Target, a YolD-like protein from Paenibacillus: MKKLEGGLWESKFILPEHRARMERDLRESQCREKPILDEQQLEEIDKALYYSKRDGAPVTLKLWDPFLDREAKGIVLAVDPQLKRIKLRWSDDDWDWIEMDEILLATT

Starting design, a 70-residue minibinder: GPSPRLRALAKKAVKRMKRFATGYSDAEIDRAGQMATRYAMDNGLQDEVTPKEMENLIAVMLRKIKAARQ

Modelled complex:
């Protein structure tokens, strides 16, 4: 059933198709699966984050990404348990939030 | 040219990727940002792409750049 002038409906219909193509292209780029961490690995991460925040000491984080290796090195300024993220500072005025579930490894 | 929204998204995503992505130069990450921006424009996604999708597009473009290294 046709509802509106072809241009308007075609534009709305085309937008969903364009997003589906992008999603397909991303998927076809050989996405990696997210590893499942055991309790000991999670405890080691929590411990490293805690000591970094307490002591102001650098931590190196290996971060999950479906396409490439990501790593961050800095000092934990804050832990937000409600939003499940940490605030990591790279330099004096350079910081960002990192989702806790993206952290695969934390080393000092 | 890219919309102001798309420019801001790409700039932010490129900045984050320069902090996190390992094994790529700043120049390569800048180029991947340009490639991702052009992709979004060519596919009519300037007003639709999310910040996370932009980062994923940049990551894919970086893999293409790495694969093209001789």
């Amino acid at each position: 059933m046709k509802k509106l002038e072809g241009g308007l409906w075609e534009s709305k219909f085309i937008l969903p198709e364009h997003r589906a193509r992008m999603e397909r292209d991303l998927r076809e780029s050989q996405c990696r699966e997210k590893p499942i961490l055991d309790e000991q690995q999670l405890e080691e991460i929590d411990k490293a984050l805690y000591y970094s925040k307490r002591d102001g000491a650098p931590v190196t984080l290996k971060l999950w990404d479906p396409f490439l290796d990501r790593e961050a090195k800095g000092i934990v300024l804050a832990v937000d348990p409600q939003l499940k993220r940490i605030k990591l500072r790279w330099s004096d005025d350079d910081w960002d939030w990192i989702e806790m579930d993206e952290i695969l490894l934390a080393t000092t | 040219g890219p919309s102001p929204r798309l420019r801001a998204l790409a700039k932010k995503a490129v900045k984050r990727m320069k902090r996190f992505a390992t094994g790529y130069s700043d120049a390569e990450i800048d180029r991947a940002g340009q490639m991702a921006t052009r992709y979004a424009m060519d596919n009519g996604l300037q007003d639709e792409v999310t910040p996370k999708e932009m980062e994923n597009l940049i990551a894919v473009m970086l893999r293409k750049i790495k694969a093209a290294r001789q």

The site spanned a target helix carrying H18, R19, M22, D25 and L26, a loop exposing F67 and L68, and strands bearing L63, R70, W90 and the acidic D94 and D96. The binder's first helix and the loop after it faced the strands and L68, while its second and third helices covered the target helix and F67. All structures and outcomes here came from a structure prediction model rather than measurement, and real binding may differ. Each candidate was built on and compared with the reference, the best design up to that point.

## Candidate 1

E55→S + L57→P, both in helix 3, was predicted to impair binding. Binder E55 had formed a salt bridge with target R70, and L57 had rested against target M22 and L26. The candidate could not be placed reliably, so its contacts were unknown. Proline probably disturbed the helix, although losing the acid may also have mattered. The starting design remained the reference.

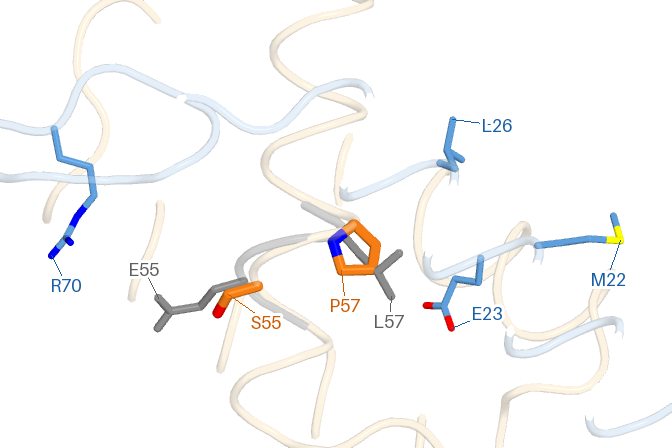
L57→P and E55→S are shown with old side chains in gray, new ones in orange, and target M22, E23, L26 and R70 in blue. Only one of the repeated predictions is pictured each time, with dashes for its possible hydrogen bonds; some don't hold up in repeat predictions, and the text doesn't count them.

## Candidate 2

T22→I + A59→G ranked higher and became the reference. In the loop after helix 1, isoleucine kept the backbone pairing with target D69 and traded threonine's side-chain hydrogen bond for packing that extended from target E71 to D69 and R70. In helix 3, glycine gave up most of alanine's contact with target F67 and L68. Broader loop packing may explain the gain, but neither replacement was tested alone.

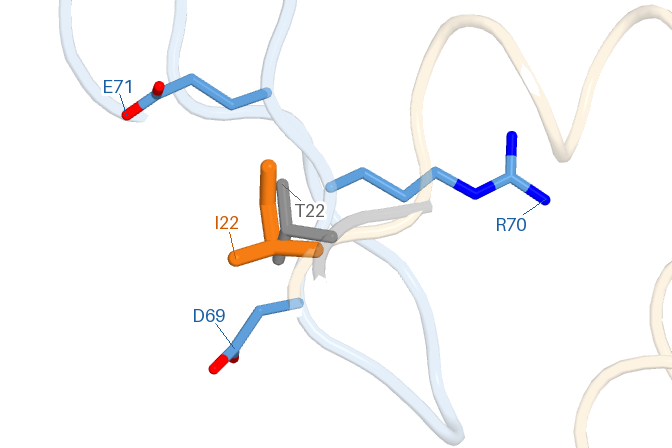
T22→I is shown beside target D69, R70 and E71.

## Candidate 3

The calculation disfavored I22→E + N56→H + L62→V. Glutamate preserved the loop's backbone bond to target D69 but put a negative charge beside target E71 and packed less widely. In helix 3, H56 added contact with target P66, and V62 settled against target L68. Charge repulsion plausibly outweighed those additions.

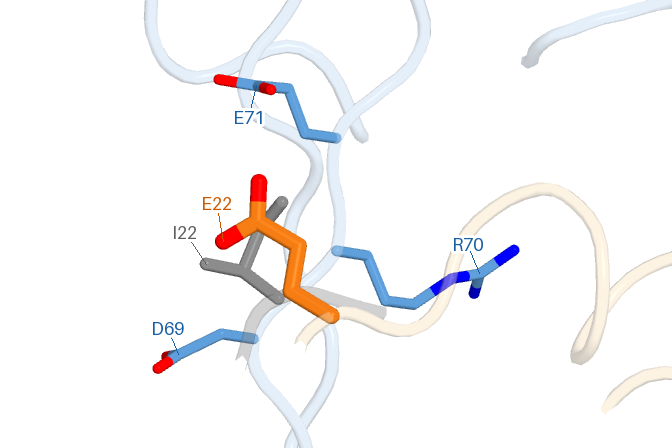
I22→E appears with target D69, R70 and E71.

## Candidate 4

G59→I + V60→S, neighbors in helix 3, gave a large predicted loss. Binder G59 had only grazed target F67 and L68, while V60 had packed against target S29 and F67. No dependable arrangement of the complex emerged. Isoleucine may have crowded the target loop, or serine may have been too small and polar to cover its phenylalanine.

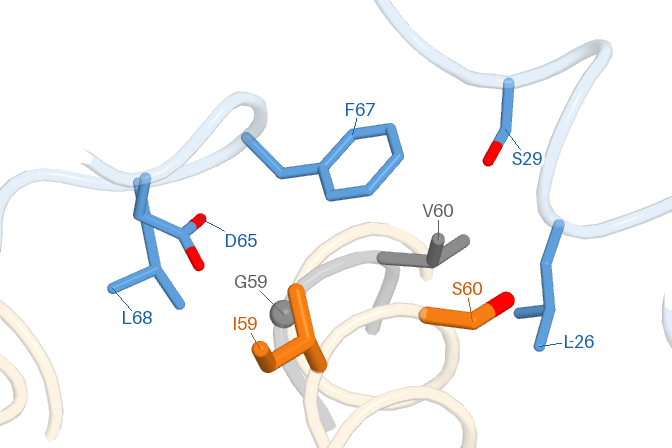
G59→I and V60→S are shown with target L26, S29, D65, F67 and L68.

## Candidate 5

G44→R, in the loop after helix 2, left the ranking essentially unchanged and was not kept. Arginine lay against target H18, which glycine had hardly reached, but binder L45 lost contact with target R19. The changes may have offset each other.

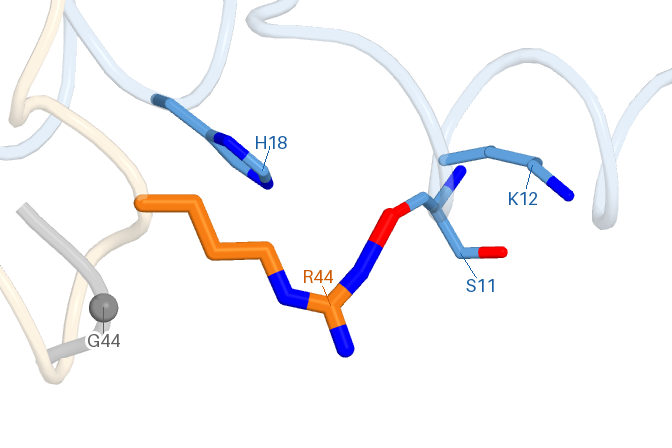
G44→R is drawn near target S11, K12 and H18.

## Candidate 6

Y39→I, in helix 2, ranked lower. Tyrosine had packed against target M22 and hydrogen-bonded to target D25, whereas isoleucine made no lasting contact. Binder N43 also lost its backbone hydrogen bond to target H18. A short, branched side chain apparently could not replace a ring that reached both a nonpolar patch and an acid.

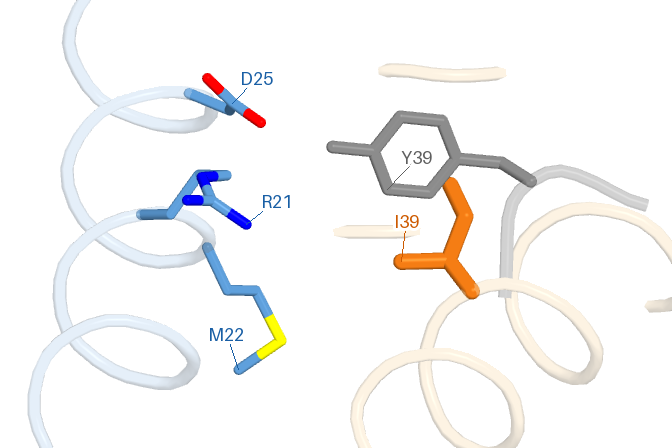
Y39→I is shown facing target R21, M22 and D25.

## Candidate 7

Y24→F + L62→G made no appreciable difference to predicted binding, and the reference stayed. Loop residue F24 rested more fully on target L68 than tyrosine had, while binder A21 lost its contact there. Position 62 in helix 3 only brushed target L68 as either leucine or glycine, suggesting that its side chain contributed little.

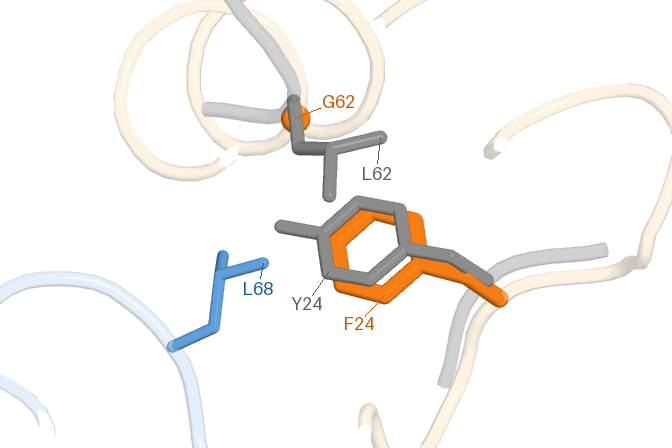
Y24→F and L62→G appear around target L68.

## Candidate 8

F20→Y, at the end of helix 1, ranked about level with the reference and was not adopted. The ring still lay against target R70, A72 and W90. It gained a hydrogen bond to target D96 but lost contact with target L63, perhaps an even exchange of nonpolar packing for a polar bond.

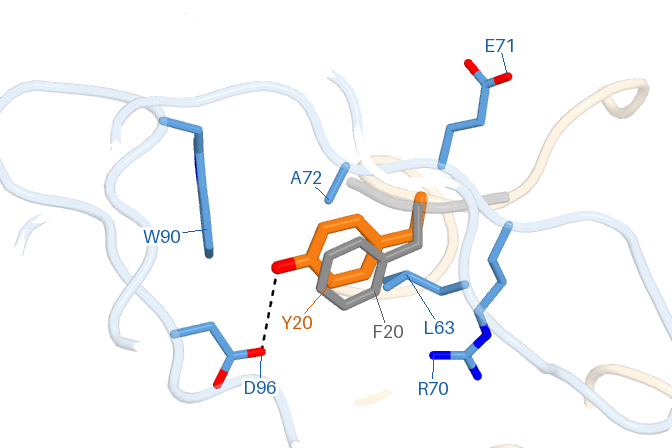
F20→Y is shown among target L63, R70, E71, A72, W90 and D96.

## Candidate 9

A21→I + Y39→F + E55→Q was strongly disfavored by the calculation. Phenylalanine removed the helix 2 hydroxyl that had bonded to target D25, and glutamine removed the helix 3 charge paired with target R70. Isoleucine added bulk where the binder loop met target L68. Any of these could have contributed, and the complex was too uncertain to show new contacts.

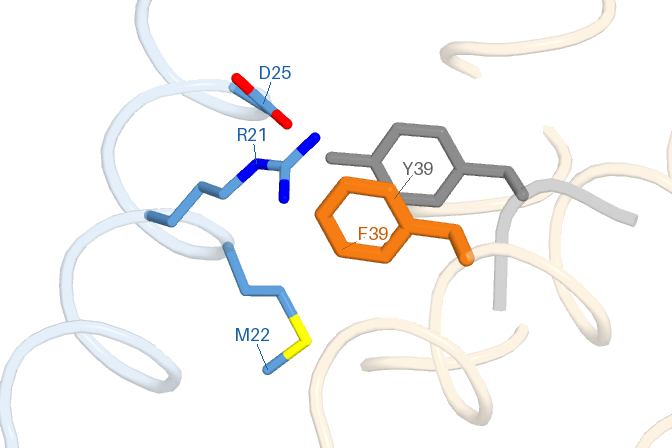
Y39→F is drawn with target R21, M22 and D25.

## Candidate 10

A large predicted loss followed A21→R + R63→E. Binder R63, in helix 3, had packed against target F67 and hydrogen-bonded to the backbone of target S29, Q30 and F67. Glutamate cannot donate such bonds, and arginine may have fitted poorly where the loop's alanine met target L68. Both explanations were tentative, since the binder had no reliable placement.

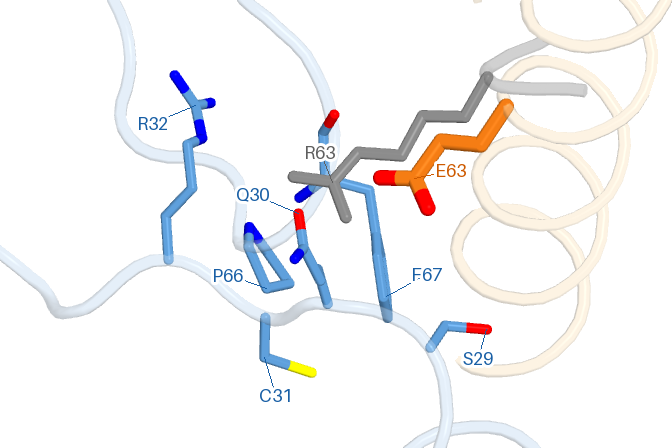
R63→E is shown with target S29, Q30, C31, R32, P66 and F67.

## Candidate 11

A21→G was predicted to improve binding and was carried forward. This loop position gave up its packing on target L68 and took over from binder F20 the backbone hydrogen bond to target E71. Binder I22 now reached target L68, and binder R19 packed against target D94. Glycine's flexibility may have let the loop settle differently along the target strand.

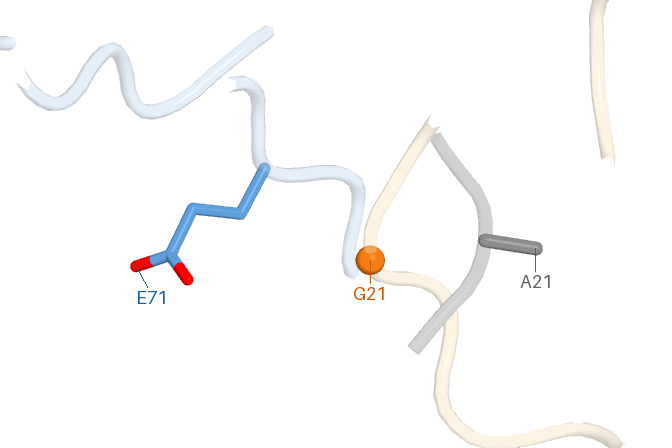
A21→G is shown beside target E71, with the old binder laid onto the new pose.

## Candidate 12

F20→M produced a predicted loss. At the end of helix 1, methionine retained contact with target L63, R70 and W90 but not with target E71 and A72, and binder I22 came away from target L68. With glycine next in the chain, the slimmer side chain seemed to fill this pocket less well than the ring.

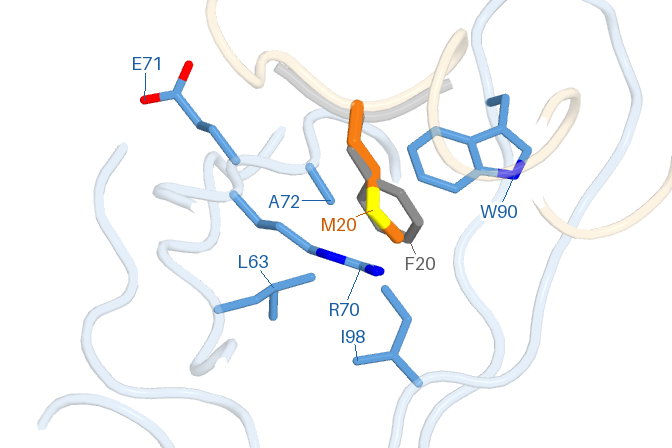
F20→M appears among target L63, R70, E71, A72, W90 and I98.

## Candidate 13

N43→D, at the end of helix 2, ranked below the reference. Aspartate turned a hydrogen bond with target R21 into a salt bridge and added a backbone hydrogen bond to target H18, while binder L45 regained target R19. These contacts looked helpful and did not explain the result.

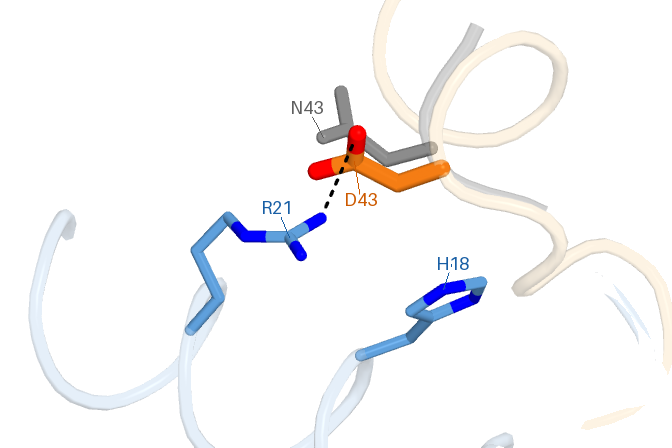
N43→D is drawn next to target H18 and R21.

## Candidate 14

The calculation favored K15→R + F20→M + G21→A, which became the reference. In helix 1, R15 formed a salt bridge with target D94, where lysine had found no steady partner. M20 lost the ring's packing on target E71 and A72 but reached target I98 and took the backbone bond to E71. In the loop, A21 returned to target L68 and I22 paired with the backbone of target D69.

Methionine at 20 and alanine at 21 had each been the lower-ranked option in single comparisons. The new salt bridge may have outweighed their costs, or they may have suited each other; the combined change could not separate these explanations.

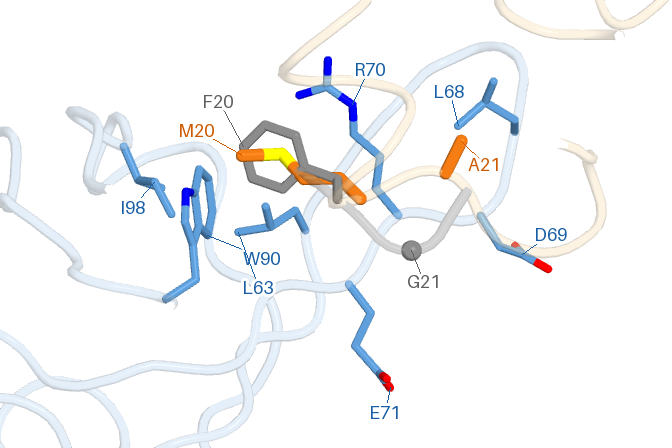
F20→M and G21→A are shown with target L63, L68, D69, R70, E71, W90 and I98.

## Candidate 15

L45→S + N56→L + L62→V ranked far lower. Serine, in the loop after helix 2, lost leucine's packing on target H18 and M22. In helix 3, L56 kept target F67 but left target L26 for L8 and P66, and V62 met target L68. Binder E53 also lost contact with target M22. Together these changes suggested poorer coverage of the target helix's nonpolar face.

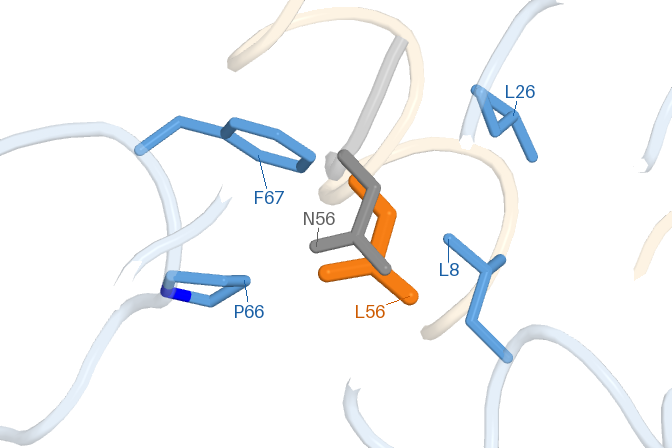
N56→L appears with target L8, L26, P66 and F67.

## Candidate 16

K12→R + M17→L, both in helix 1, was roughly neutral in the calculation and was not retained. R12 made a salt bridge with target D96, which lysine had scarcely reached. L17 only skimmed target R70, where methionine had packed, and binder A21 lost target L68. The added charge pair may have balanced the looser packing.

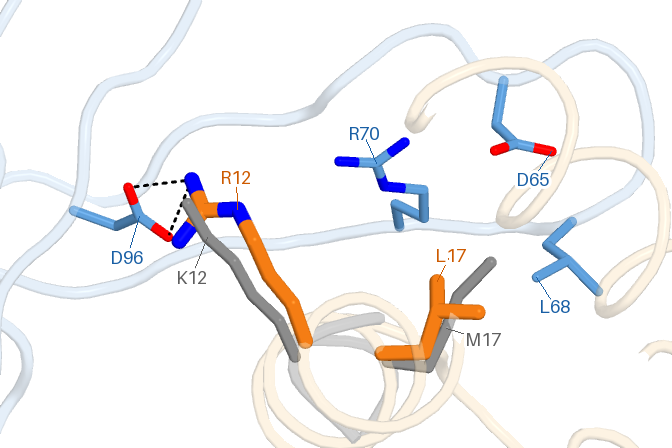
M17→L and K12→R are drawn with target D65, L68, R70 and D96.

## Candidate 17

R19→V + M20→K, in helix 1, was predicted to impair binding severely. Valine still touched target W90 but lost arginine's salt bridge to target D94. Lysine kept much of methionine's packing, though it lost target I98 and brought a positive charge close to target R70. The broken charge pair and the charge in a largely nonpolar pocket were both plausible causes.

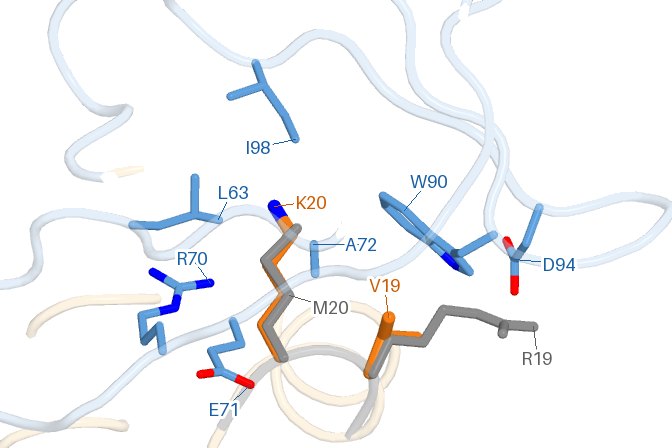
M20→K and R19→V are shown with target L63, R70, E71, A72, W90, D94 and I98.

## Candidate 18

E55→I, in helix 3, was disfavored, leaving the reference unchanged. Glutamate's salt bridge with target R70 disappeared, and isoleucine found no stable contact in its place. With no other contacts changing, the lost charge pair was the likeliest cause, consistent with the lower ranks of the candidates carrying serine or glutamine here.

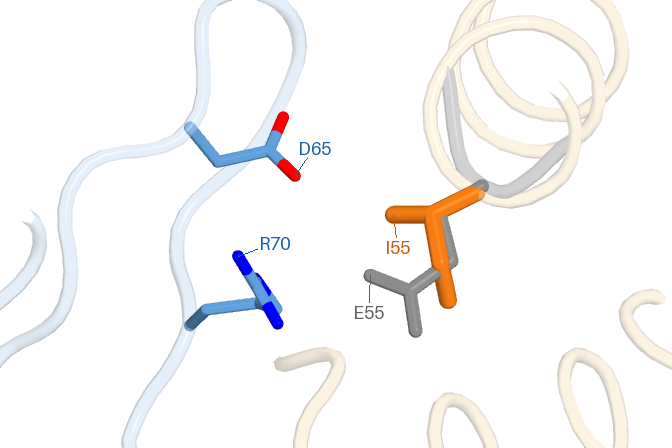
E55→I is drawn beside target D65 and R70.

## The resulting design

Candidate 14 was the best overall and ranked far above the start, with a confidently predicted interface. Its net replacements were K15→R + F20→M + T22→I + A59→G.

Final sequence: GPSPRLRALAKKAVRRMKRMAIGYSDAEIDRAGQMATRYAMDNGLQDEVTPKEMENLIGVMLRKIKAARQ

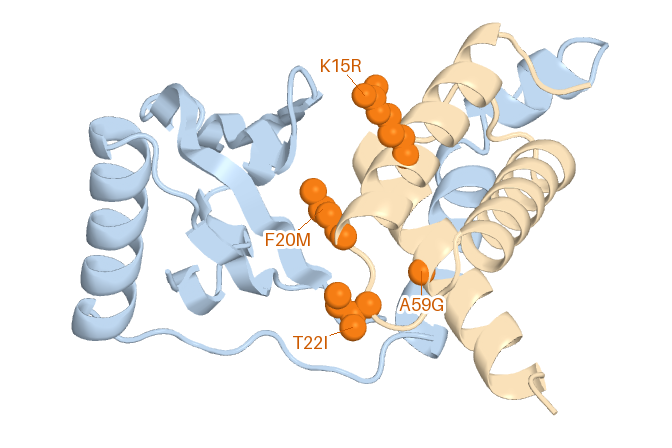
The whole final complex is shown with the target in pale blue, the binder in pale orange and the side chains that differ from the start as orange spheres.

## What the predictions favored

Against the target strands, the predictions favored arginines at binder positions 15, 16 and 19, facing target D94 and D96, and an acid at 55 to meet target R70. Binder position 20 called for a sizeable uncharged side chain by target L63 and W90. Tyrosine matched phenylalanine there, while methionine came out ahead only in the company of binder R15 and A21. The adjoining binder loop did best with a small residue at 21, isoleucine at 22 and backbone hydrogen bonds along the target's D69 to E71 stretch.

Along the target helix, the favored designs covered M22 and L26 with binder Y39, L45, N56 and L57, with the tyrosine also bonding to target D25. At the target's F67 loop they had glycine at 59, valine at 60 and an arginine at 63 that donated hydrogen bonds to the target backbone.

Single replacements argued against isoleucine at binder 39 or 55 and aspartate at 43. Combined replacements argued, less specifically, against proline in helix 3, bulk at 21 or 59, serine at 45 or 60, loss of arginine at 19 or 63, and charges at 20 or 22 that matched their target neighbors.